# Fitting an antibody to a mixed polar and hydrophobic surface

A binder to this site must cover exposed leucines and aromatic rings while satisfying the amides, charges and backbone groups among them, which lose hydrogen bonds to water when buried. The target is a DUF6894 domain-containing protein from Microvirga, and the binder is an antibody Fv, numbered sequentially along each chain. All structures and binding effects here are computational predictions, not measurements.

Target: MRYYFHLVSDQTQFLDHTGLDIPDLATAKDEVQNTLAQLRRTMDDVEDWAGWRLEVVSSEGSLLCSVSLMATVH

Starting design: VH: EVQLVESGGGLVQPGGSLRLSCAASGFTISNYVMSWVRQAPGKGLEWVATIQNVDDSKYYLDSVKGRFTISRDSSKNTLYLQMNSLRAEDTAVYYCAPVVLGIIFYWGQGTLVTVSS VL: DIQMTQSPSSLSASVGDRVTITCKASQNTNSPLAWYQQKPGKAPKTLIYLISKLKTGVPSRFSGSGSGTDFTLTISSLQPEDFATYFCLQYYDYKLTFGQGTKVEIK

Predicted starting complex, target first:
């Protein structure tokens, strides 16, 4: 099944126009977590990503999963 | 700390072959979308190839399709670019880069490929 | 495929000048856009990502703006270390498309 991974906030969206062919939603959720970890690691400092999320969307446009970019610092 | 070390460049005759390597440290290369980007002397940046982390799908600049192959070896944490049937227009510095949501945050220092008789 | 048209191709400026560089995408994709600085013989350095976010360590005189197809890099007061070539980058369909570059030179 093809899934699309959008980076969005209330004001701004960055759209994935290509998507990925992934066997199931559970695997797509795993890729969301990997992408979030990469984004957080690539930032040199902790950023306020309040309201930003990575969304998994179906080929038909249905929102399947939404994960906040907010990090807990320990 | 993220480090990217490109190697394998050199002087080669037209029609020859080279394999470029990019050794990564500070991150796991197989978790990232990885790209090769080149820059001819005195010219701008040109995307060459991308390998997707999820399904290993590969994408190439039209002028290098069939001649270049992007690959990686997770056990060595290394990205490769196999370049065959080299042409003068392939002369460039080659950079490898991890791509996060379409953004390059880190660049290596590059390796020079010179294709000349 | 997207084409990025960057302008101007070169400019001459003095220290303290406000410099504006533009990139125009051939279509509106709502894709991430980044700006890079490159000095001769060096690898590119990331300045701006996601249109307007400043990478840590980059001086605040650099800013990015834009939406749709039109994007701008601004240097509010040019410094001697800012004489370099600047590129925009947009990602679409796993392809990276760079602007042609803008060389900023001493007047």
């Amino acid at each position: 099944m093809r899934y699309y991974f959008h980076l969005v906030s209330d004001q701004t969206q960055f759209l994935d126009h290509t998507g990925l062919d992934i066997p199931d939603l559970a695997t797509a959720k795993d890729e969301v977590q990997n992408t979030l970890a990469q984004l957080r690691r690539t930032m040199d400092d902790v950023e306020d990503w309040a309201g930003w999320r990575l969304e998994v969307v179906s080929s038909e446009g249905s929102l399947l999963c939404s994960v906040s970019l907010m990090a807990t610092v320990h | 700390e993220v480090q990217l070390v490109e190697s394998g460049g050199g002087l080669v005759q037209p029609g020859g072959s080279l394999r470029l390597s990019c050794a990564a440290s500070g991150f796991t290369i197989s978790n990232y979308v990885m790209s090769w980007v080149r820059q001819a002397p005195g010219k701008g940046l040109e995307w060459v190839a991308t390998i997707q982390n999820v399904d290993d799908s590969k994408y190439y600049l039209d002028s290098v399709k069939g001649r270049f192959t992007i690959s990686r070896d997770s056990s060595k944490n290394t990205l490769y670019l196999q370049m065959n049937s080299l042409r003068a227009e392939d002369t460039a510095v080659y950079y490898c880069a991890p791509v996060v949501l379409g953004i390059i945050f880190y660049w290596g220092q590059g390796t020079l490929v010179t294709v000349s008789s | 495929d997207i084409q990025m048209t960057q302008s101007p191709s070169s400019l001459s400026a003095s220290v303290g000048d406000r410099v504006t560089i533009t990139c125009k995408a051939s279509q509106n994709t709502n894709s991430p856009l980044a700006w890079y600085q490159q000095k001769p013989g060096k690898a590119p350095k990331t300045l701006i990502y996601l249109i307007s976010k400043l990478k840590t360590g980059v001086p605040s005189r650099f800013s990015g703006s834009g939406s749709g197809t039109d994007f701008t890099l601004t240097i509010s007061s040019l410094q001697p270390e800012d004489f370099a070539t600047y590129f925009c980058l947009q990602y679409y369909d796993y392809k990276l498309t760079f602007g042609q570059g803008t060389k900023v030179e001493i007047k």

## 1. Light-chain Ser31 and Lys53

The first mutant has tyrosine in place of light-chain Ser31, which grazes target Phe14, Leu15 and His17, and leucine in place of light-chain Lys53, which rests on target Trp49. The modelled interaction gets much weaker. No reliable pose emerges, so contacts cannot explain the loss.

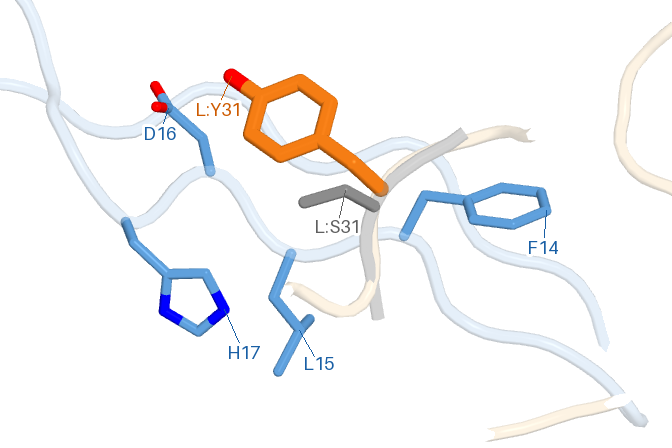
Light-chain Ser31 (gray, old) becomes tyrosine (orange, new) beside target Phe14, Leu15, Asp16 and His17 (blue). Only one of the repeated predictions is pictured each time, with dashes for its possible hydrogen bonds; the description keeps to bonds found in a majority of the models.

## 2. Heavy-chain Asp55

Asparagine goes in place of heavy-chain Asp55, which has no steady target contact. The result is a predicted gain, and this becomes the parent sequence. Asparagine hydrogen-bonds to the backbone of target Asp21, probably because its amide can donate a hydrogen where a carboxylate cannot.

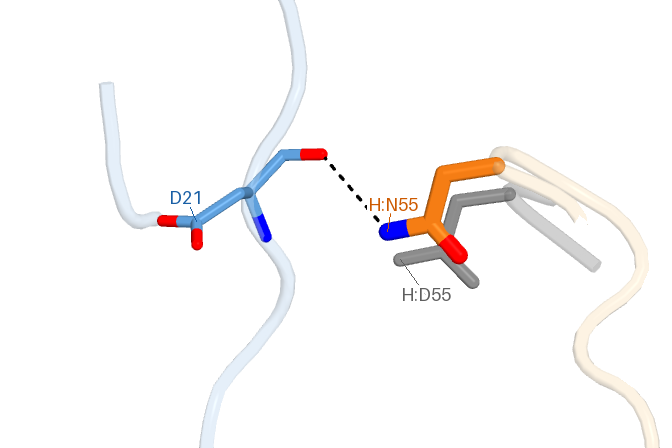
Heavy-chain Asp55 becomes asparagine near target Asp21.

## 3. Heavy-chain Val100

Proline stands in place of heavy-chain Val100, which lies against Gln38 and Leu39 on a target helix. This is predicted to destabilize the complex greatly. Proline keeps only the Gln38 contact, and heavy-chain Asn31 loses its backbone hydrogen bond to target Asn34. The rigid ring may distort the CDR-H3 loop.

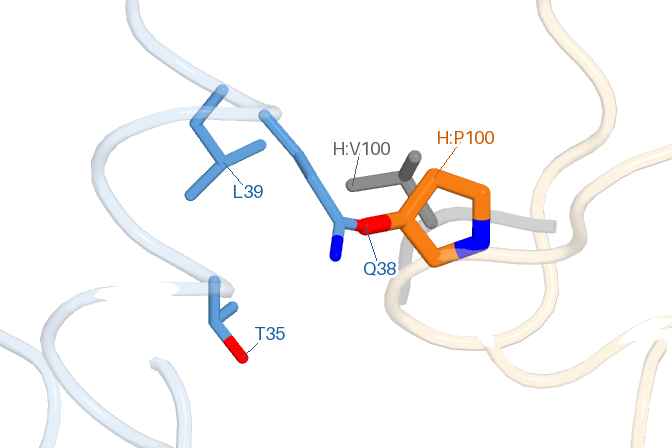
Heavy-chain Val100 becomes proline beside target Thr35, Gln38 and Leu39.

## 4. Heavy-chain Asn31 and Val100

Threonine goes in place of both heavy-chain Asn31, whose backbone bonds to target Asn34 and Gln38, and heavy-chain Val100, against target Gln38 and Leu39. The modelled interaction gets stronger, and both mutations join the parent sequence. Both positions keep their contacts, and heavy-chain Thr100 adds a hydrogen bond to target Gln38. A hydroxyl on a valine-sized side chain plausibly helps, though neither mutation is tested alone.

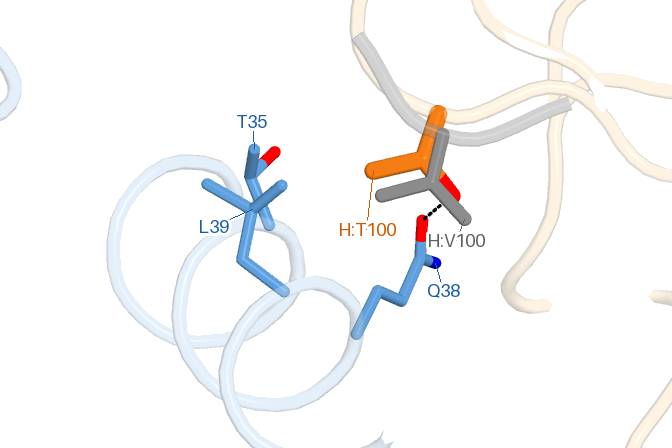
Heavy-chain Val100 becomes threonine beside target Thr35, Gln38 and Leu39.

## 5. Light-chain Tyr92

Here glutamate is in place of light-chain Tyr92, which leans on target His17. Predicted binding is about the same, so the parent sequence stays. Glutamate hydrogen-bonds to that histidine, apparently an even trade for ring packing.

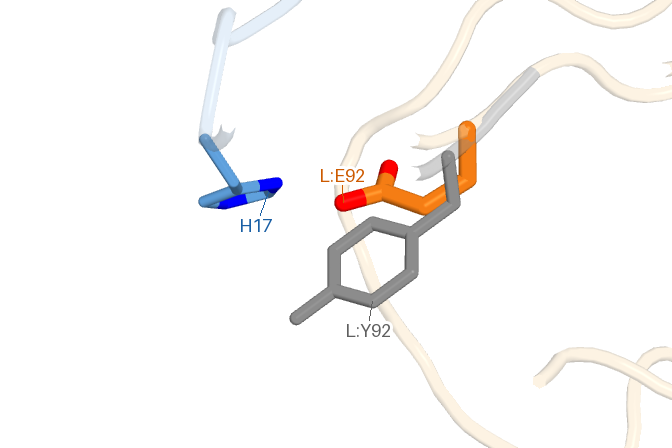
Light-chain Tyr92 becomes glutamate near target His17.

## 6. Heavy-chain Phe27 and light-chain Pro32

This mutant has tyrosine in place of heavy-chain Phe27, which brushes target Arg41, and arginine in place of light-chain Pro32, which sits on target Phe14. A predicted loss follows. Tyrosine remains peripheral, while arginine bonds to the backbone of target Phe5 and Phe14. However, light-chain Asn30 loses its backbone pairing with target Leu15, and heavy-chain Leu101 leaves target Leu7. Accommodating arginine may cost more than its bonds return.

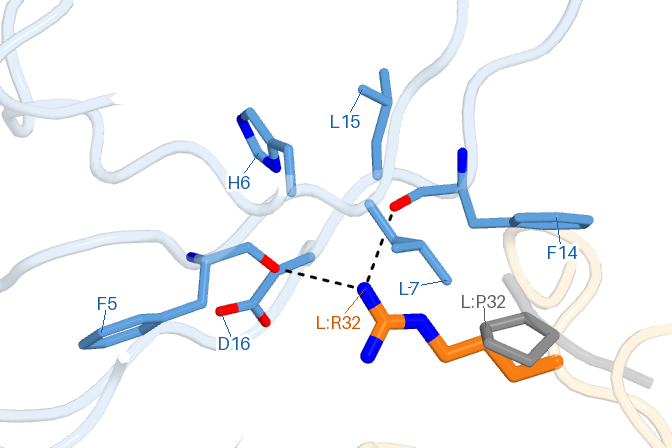
Light-chain Pro32 becomes arginine among target Phe5, Leu7, Phe14 and Leu15.

## 7. Heavy-chain Asn53 and Thr100

Histidine goes in place of heavy-chain Asn53, hydrogen-bonded to target Glu31, and isoleucine in place of heavy-chain Thr100, hydrogen-bonded to target Gln38. The modelled interaction gets weaker. Histidine keeps its bond and adds packing against target Leu20 and Glu31, whereas isoleucine packs without bonding. The missing hydroxyl or extra bulk is a plausible cause, but histidine may contribute.

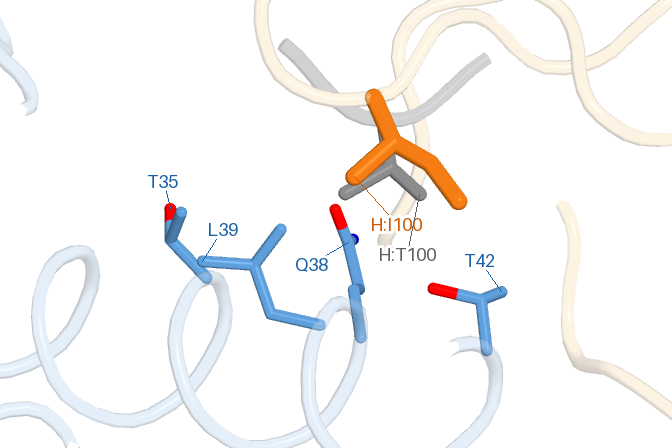
Heavy-chain Thr100 becomes isoleucine beside target Gln38 and Leu39.

## 8. Heavy-chain Thr100 and Leu101

Tyrosine in place of heavy-chain Thr100, against target Gln38 and Leu39, comes with isoleucine in place of heavy-chain Leu101, which contacts target Leu7, Thr35 and Leu39. The predicted loss is large. Tyrosine packs but lacks threonine's hydrogen bond, and isoleucine reaches only Leu39. A bulky ring and altered branching may both spoil the loop's fit.

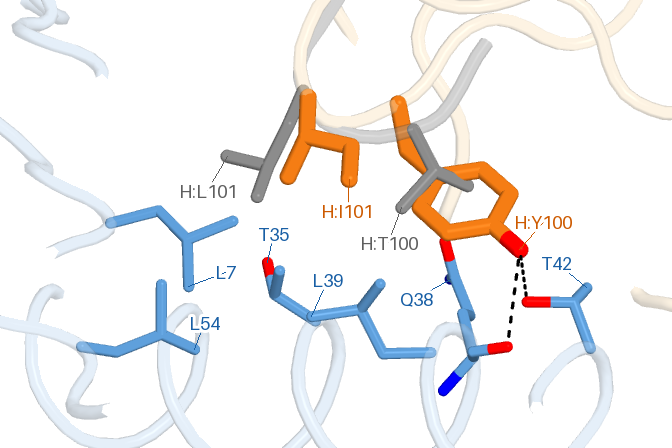
Heavy-chain Thr100 and Leu101 become tyrosine and isoleucine near target Leu7, Thr35, Gln38 and Leu39.

## 9. Heavy-chain Thr100

The sole mutation is tryptophan in place of heavy-chain Thr100, the partner of target Gln38 and Leu39. It is predicted to destabilize the complex severely. Tryptophan abandons Gln38 and covers target Thr35 and Leu39, both of which heavy-chain Leu101 loses. The large ring seems to displace its own neighbour.

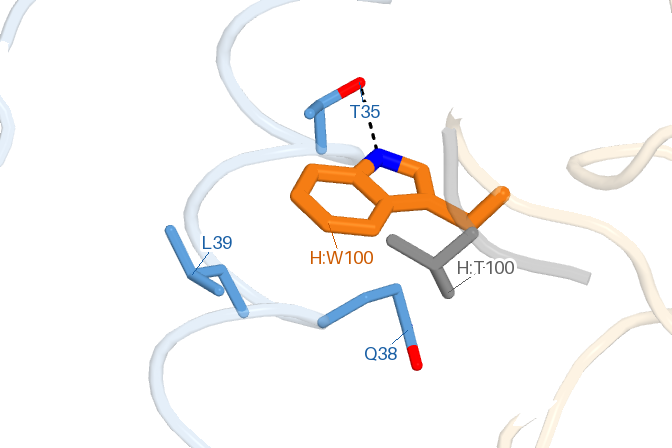
Heavy-chain Thr100 becomes tryptophan beside target Thr35, Gln38 and Leu39.

## 10. Light-chain Ser31

Lysine goes in place of light-chain Ser31, which skims target Phe14, Leu15 and His17. The modelled interaction holds steady, and serine stays. Lysine forms a salt bridge with target Asp16, but light-chain Thr29 loses its bond to target His17, and some packing on target Leu7 and Leu15 disappears. These effects may cancel.

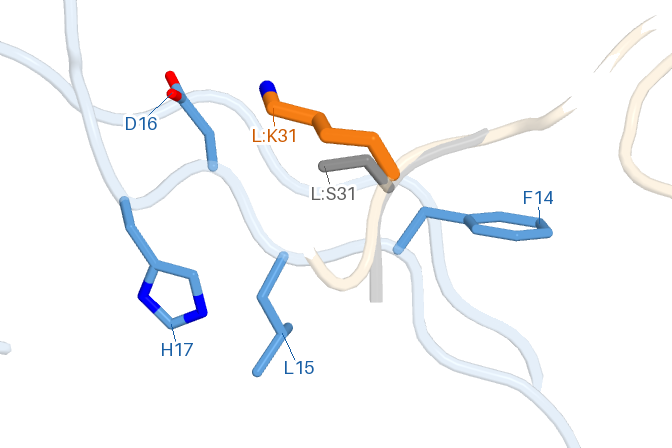
Light-chain Ser31 becomes lysine near target Leu15, Asp16 and His17.

## 11. Heavy-chain Asn53 and light-chain Thr56

This mutant has glutamine in place of heavy-chain Asn53, bonded to target Glu31, and valine in place of light-chain Thr56, against target Asp44. The pair is predicted to stabilize the complex and enters the parent sequence. Valine keeps the Asp44 contact, while glutamine keeps the bond and packs against target Leu20 and Glu31. Heavy-chain Gln52 and light-chain Tyr94 gain hydrogen bonds to target Gly19 and Thr18, respectively. Glutamine's longer reach may help, but its effect cannot be separated from valine's.

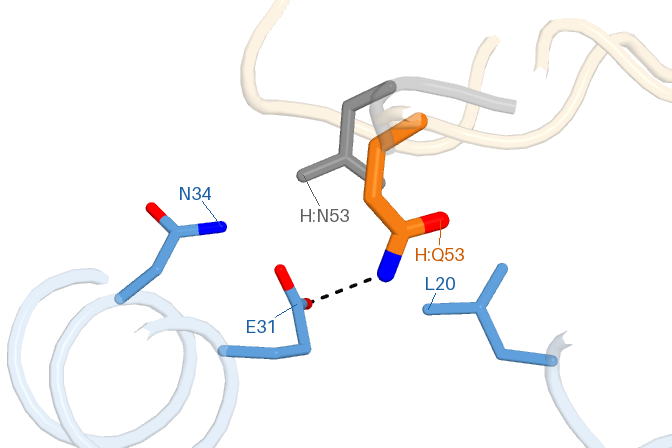
Heavy-chain Asn53 becomes glutamine near target Leu20, Glu31 and Asn34.

## 12. Heavy-chain Thr31 and Ser57

Aspartate goes in place of heavy-chain Thr31, whose backbone bonds to target Asn34 and Gln38, and alanine in place of heavy-chain Ser57, which has no consistent target partner. Predicted binding hardly moves, and neither is kept. Contacts are unchanged, probably because neither position binds mainly through its side chain.

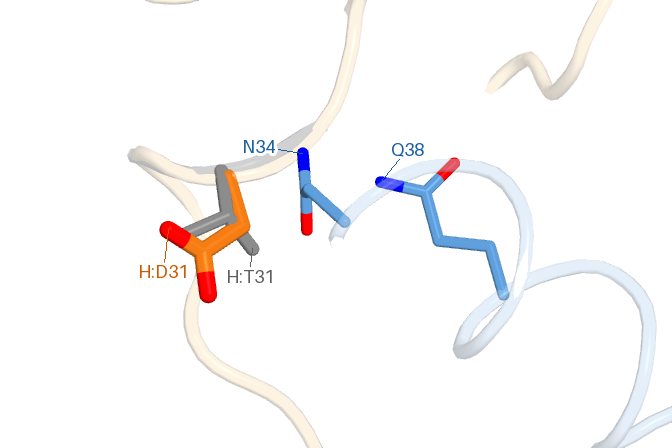
Heavy-chain Thr31 becomes aspartate near target Asn34 and Gln38.

## 13. Heavy-chain Thr100 and light-chain Tyr49

Tyrosine in place of heavy-chain Thr100, bonded to target Gln38, accompanies phenylalanine in place of light-chain Tyr49, a framework residue against target Trp49. The modelled interaction gets far weaker. The new tyrosine touches Gln38 without bonding, and phenylalanine shifts to target Met43. Despite new contacts elsewhere, heavy-chain Thr31 loses its bond to target Gln38 and heavy-chain Leu101 leaves target Leu7, again suggesting crowding in CDR-H3, though phenylalanine may share the blame.

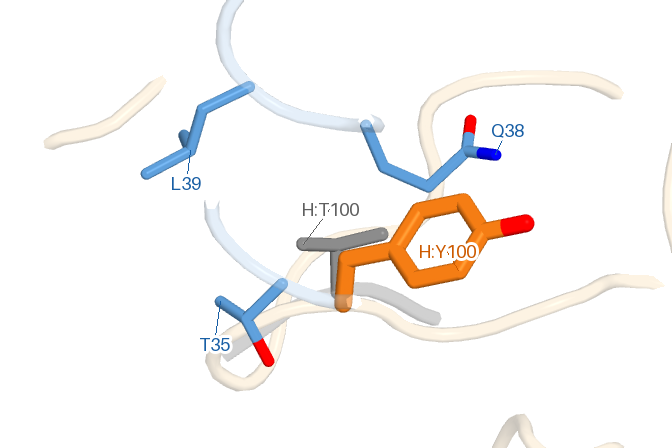
Heavy-chain Thr100 becomes tyrosine beside target Thr35, Gln38 and Leu39.

## 14. Heavy-chain Tyr106 and light-chain Val56

Phenylalanine goes in place of heavy-chain Tyr106, against target Arg41 and Thr42, and alanine in place of light-chain Val56, against target Asp44. With no clear predicted gain or loss, the parent sequence stands. Phenylalanine keeps both contacts, suggesting that the ring suffices. Alanine makes only glancing contact, perhaps offset by a new bond from heavy-chain Tyr32 to target Arg41.

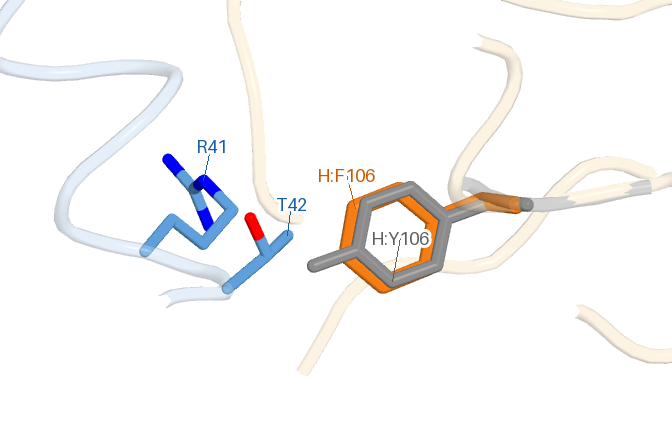
Heavy-chain Tyr106 becomes phenylalanine near target Arg41 and Thr42.

## 15. Light-chain Tyr49 and Asp93

Here tryptophan is in place of light-chain Tyr49, against target Trp49, and tyrosine in place of light-chain Asp93, now only brushing target His17 and Thr18. The modelled interaction stays level, and neither is adopted. Tryptophan adds contacts with target Leu39, Thr42 and Met43, while the new tyrosine rests on target His17 and makes a backbone hydrogen bond with Thr18. Packing lost by heavy-chain Tyr106 and light-chain Tyr94 may balance these additions.

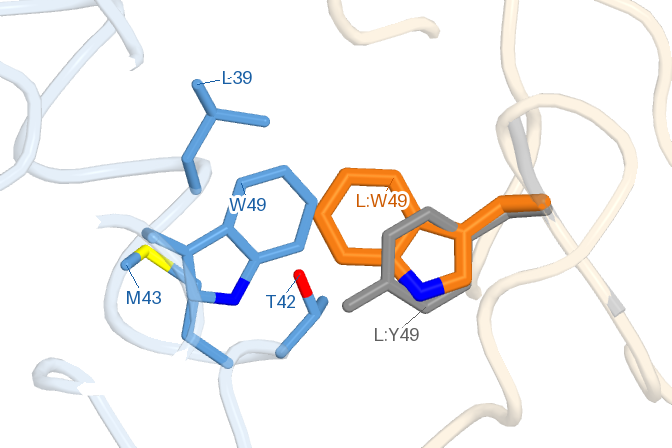
Light-chain Tyr49 becomes tryptophan among target Leu39, Thr42, Met43 and Trp49.

## What this target wants

The best design is mutant 11, a large predicted gain over the start. It carries heavy-chain Thr31, Gln53, Asn55 and Thr100, plus light-chain Val56.

Final design: VH: EVQLVESGGGLVQPGGSLRLSCAASGFTISTYVMSWVRQAPGKGLEWVATIQQVNDSKYYLDSVKGRFTISRDSSKNTLYLQMNSLRAEDTAVYYCAPVTLGIIFYWGQGTLVTVSS VL: DIQMTQSPSSLSASVGDRVTITCKASQNTNSPLAWYQQKPGKAPKTLIYLISKLKVGVPSRFSGSGSGTDFTLTISSLQPEDFATYFCLQYYDYKLTFGQGTKVEIK

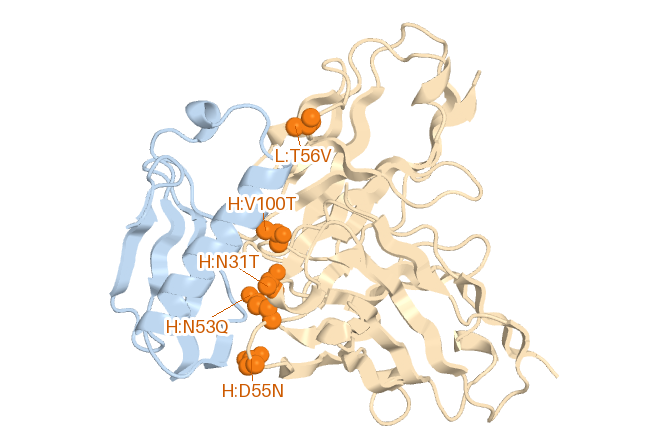
The final complex shows the target in pale blue and the binder in pale orange, with mutated side chains as orange spheres.

The predictions favor a small hydrogen-bonding side chain at heavy-chain position 100, facing target Gln38, beside a leucine that reaches target Leu7 and Thr35. They also favor neutral amides at heavy-chain positions 53 and 55, serving target Glu31 and the Asp21 backbone. Heavy-chain position 31 tolerates several small polar residues, and position 106 accepts tyrosine or phenylalanine.

In the favored model, light-chain Pro32, Tyr49, Leu50, Ile51 and Lys53 cover target Phe14 and Trp49, while light-chain Thr29 and Asn30 bond through their backbones to target His17 and Leu15. The predictions argue against proline or large rings at heavy-chain position 100, and give little reward for new contacts that displace existing ones.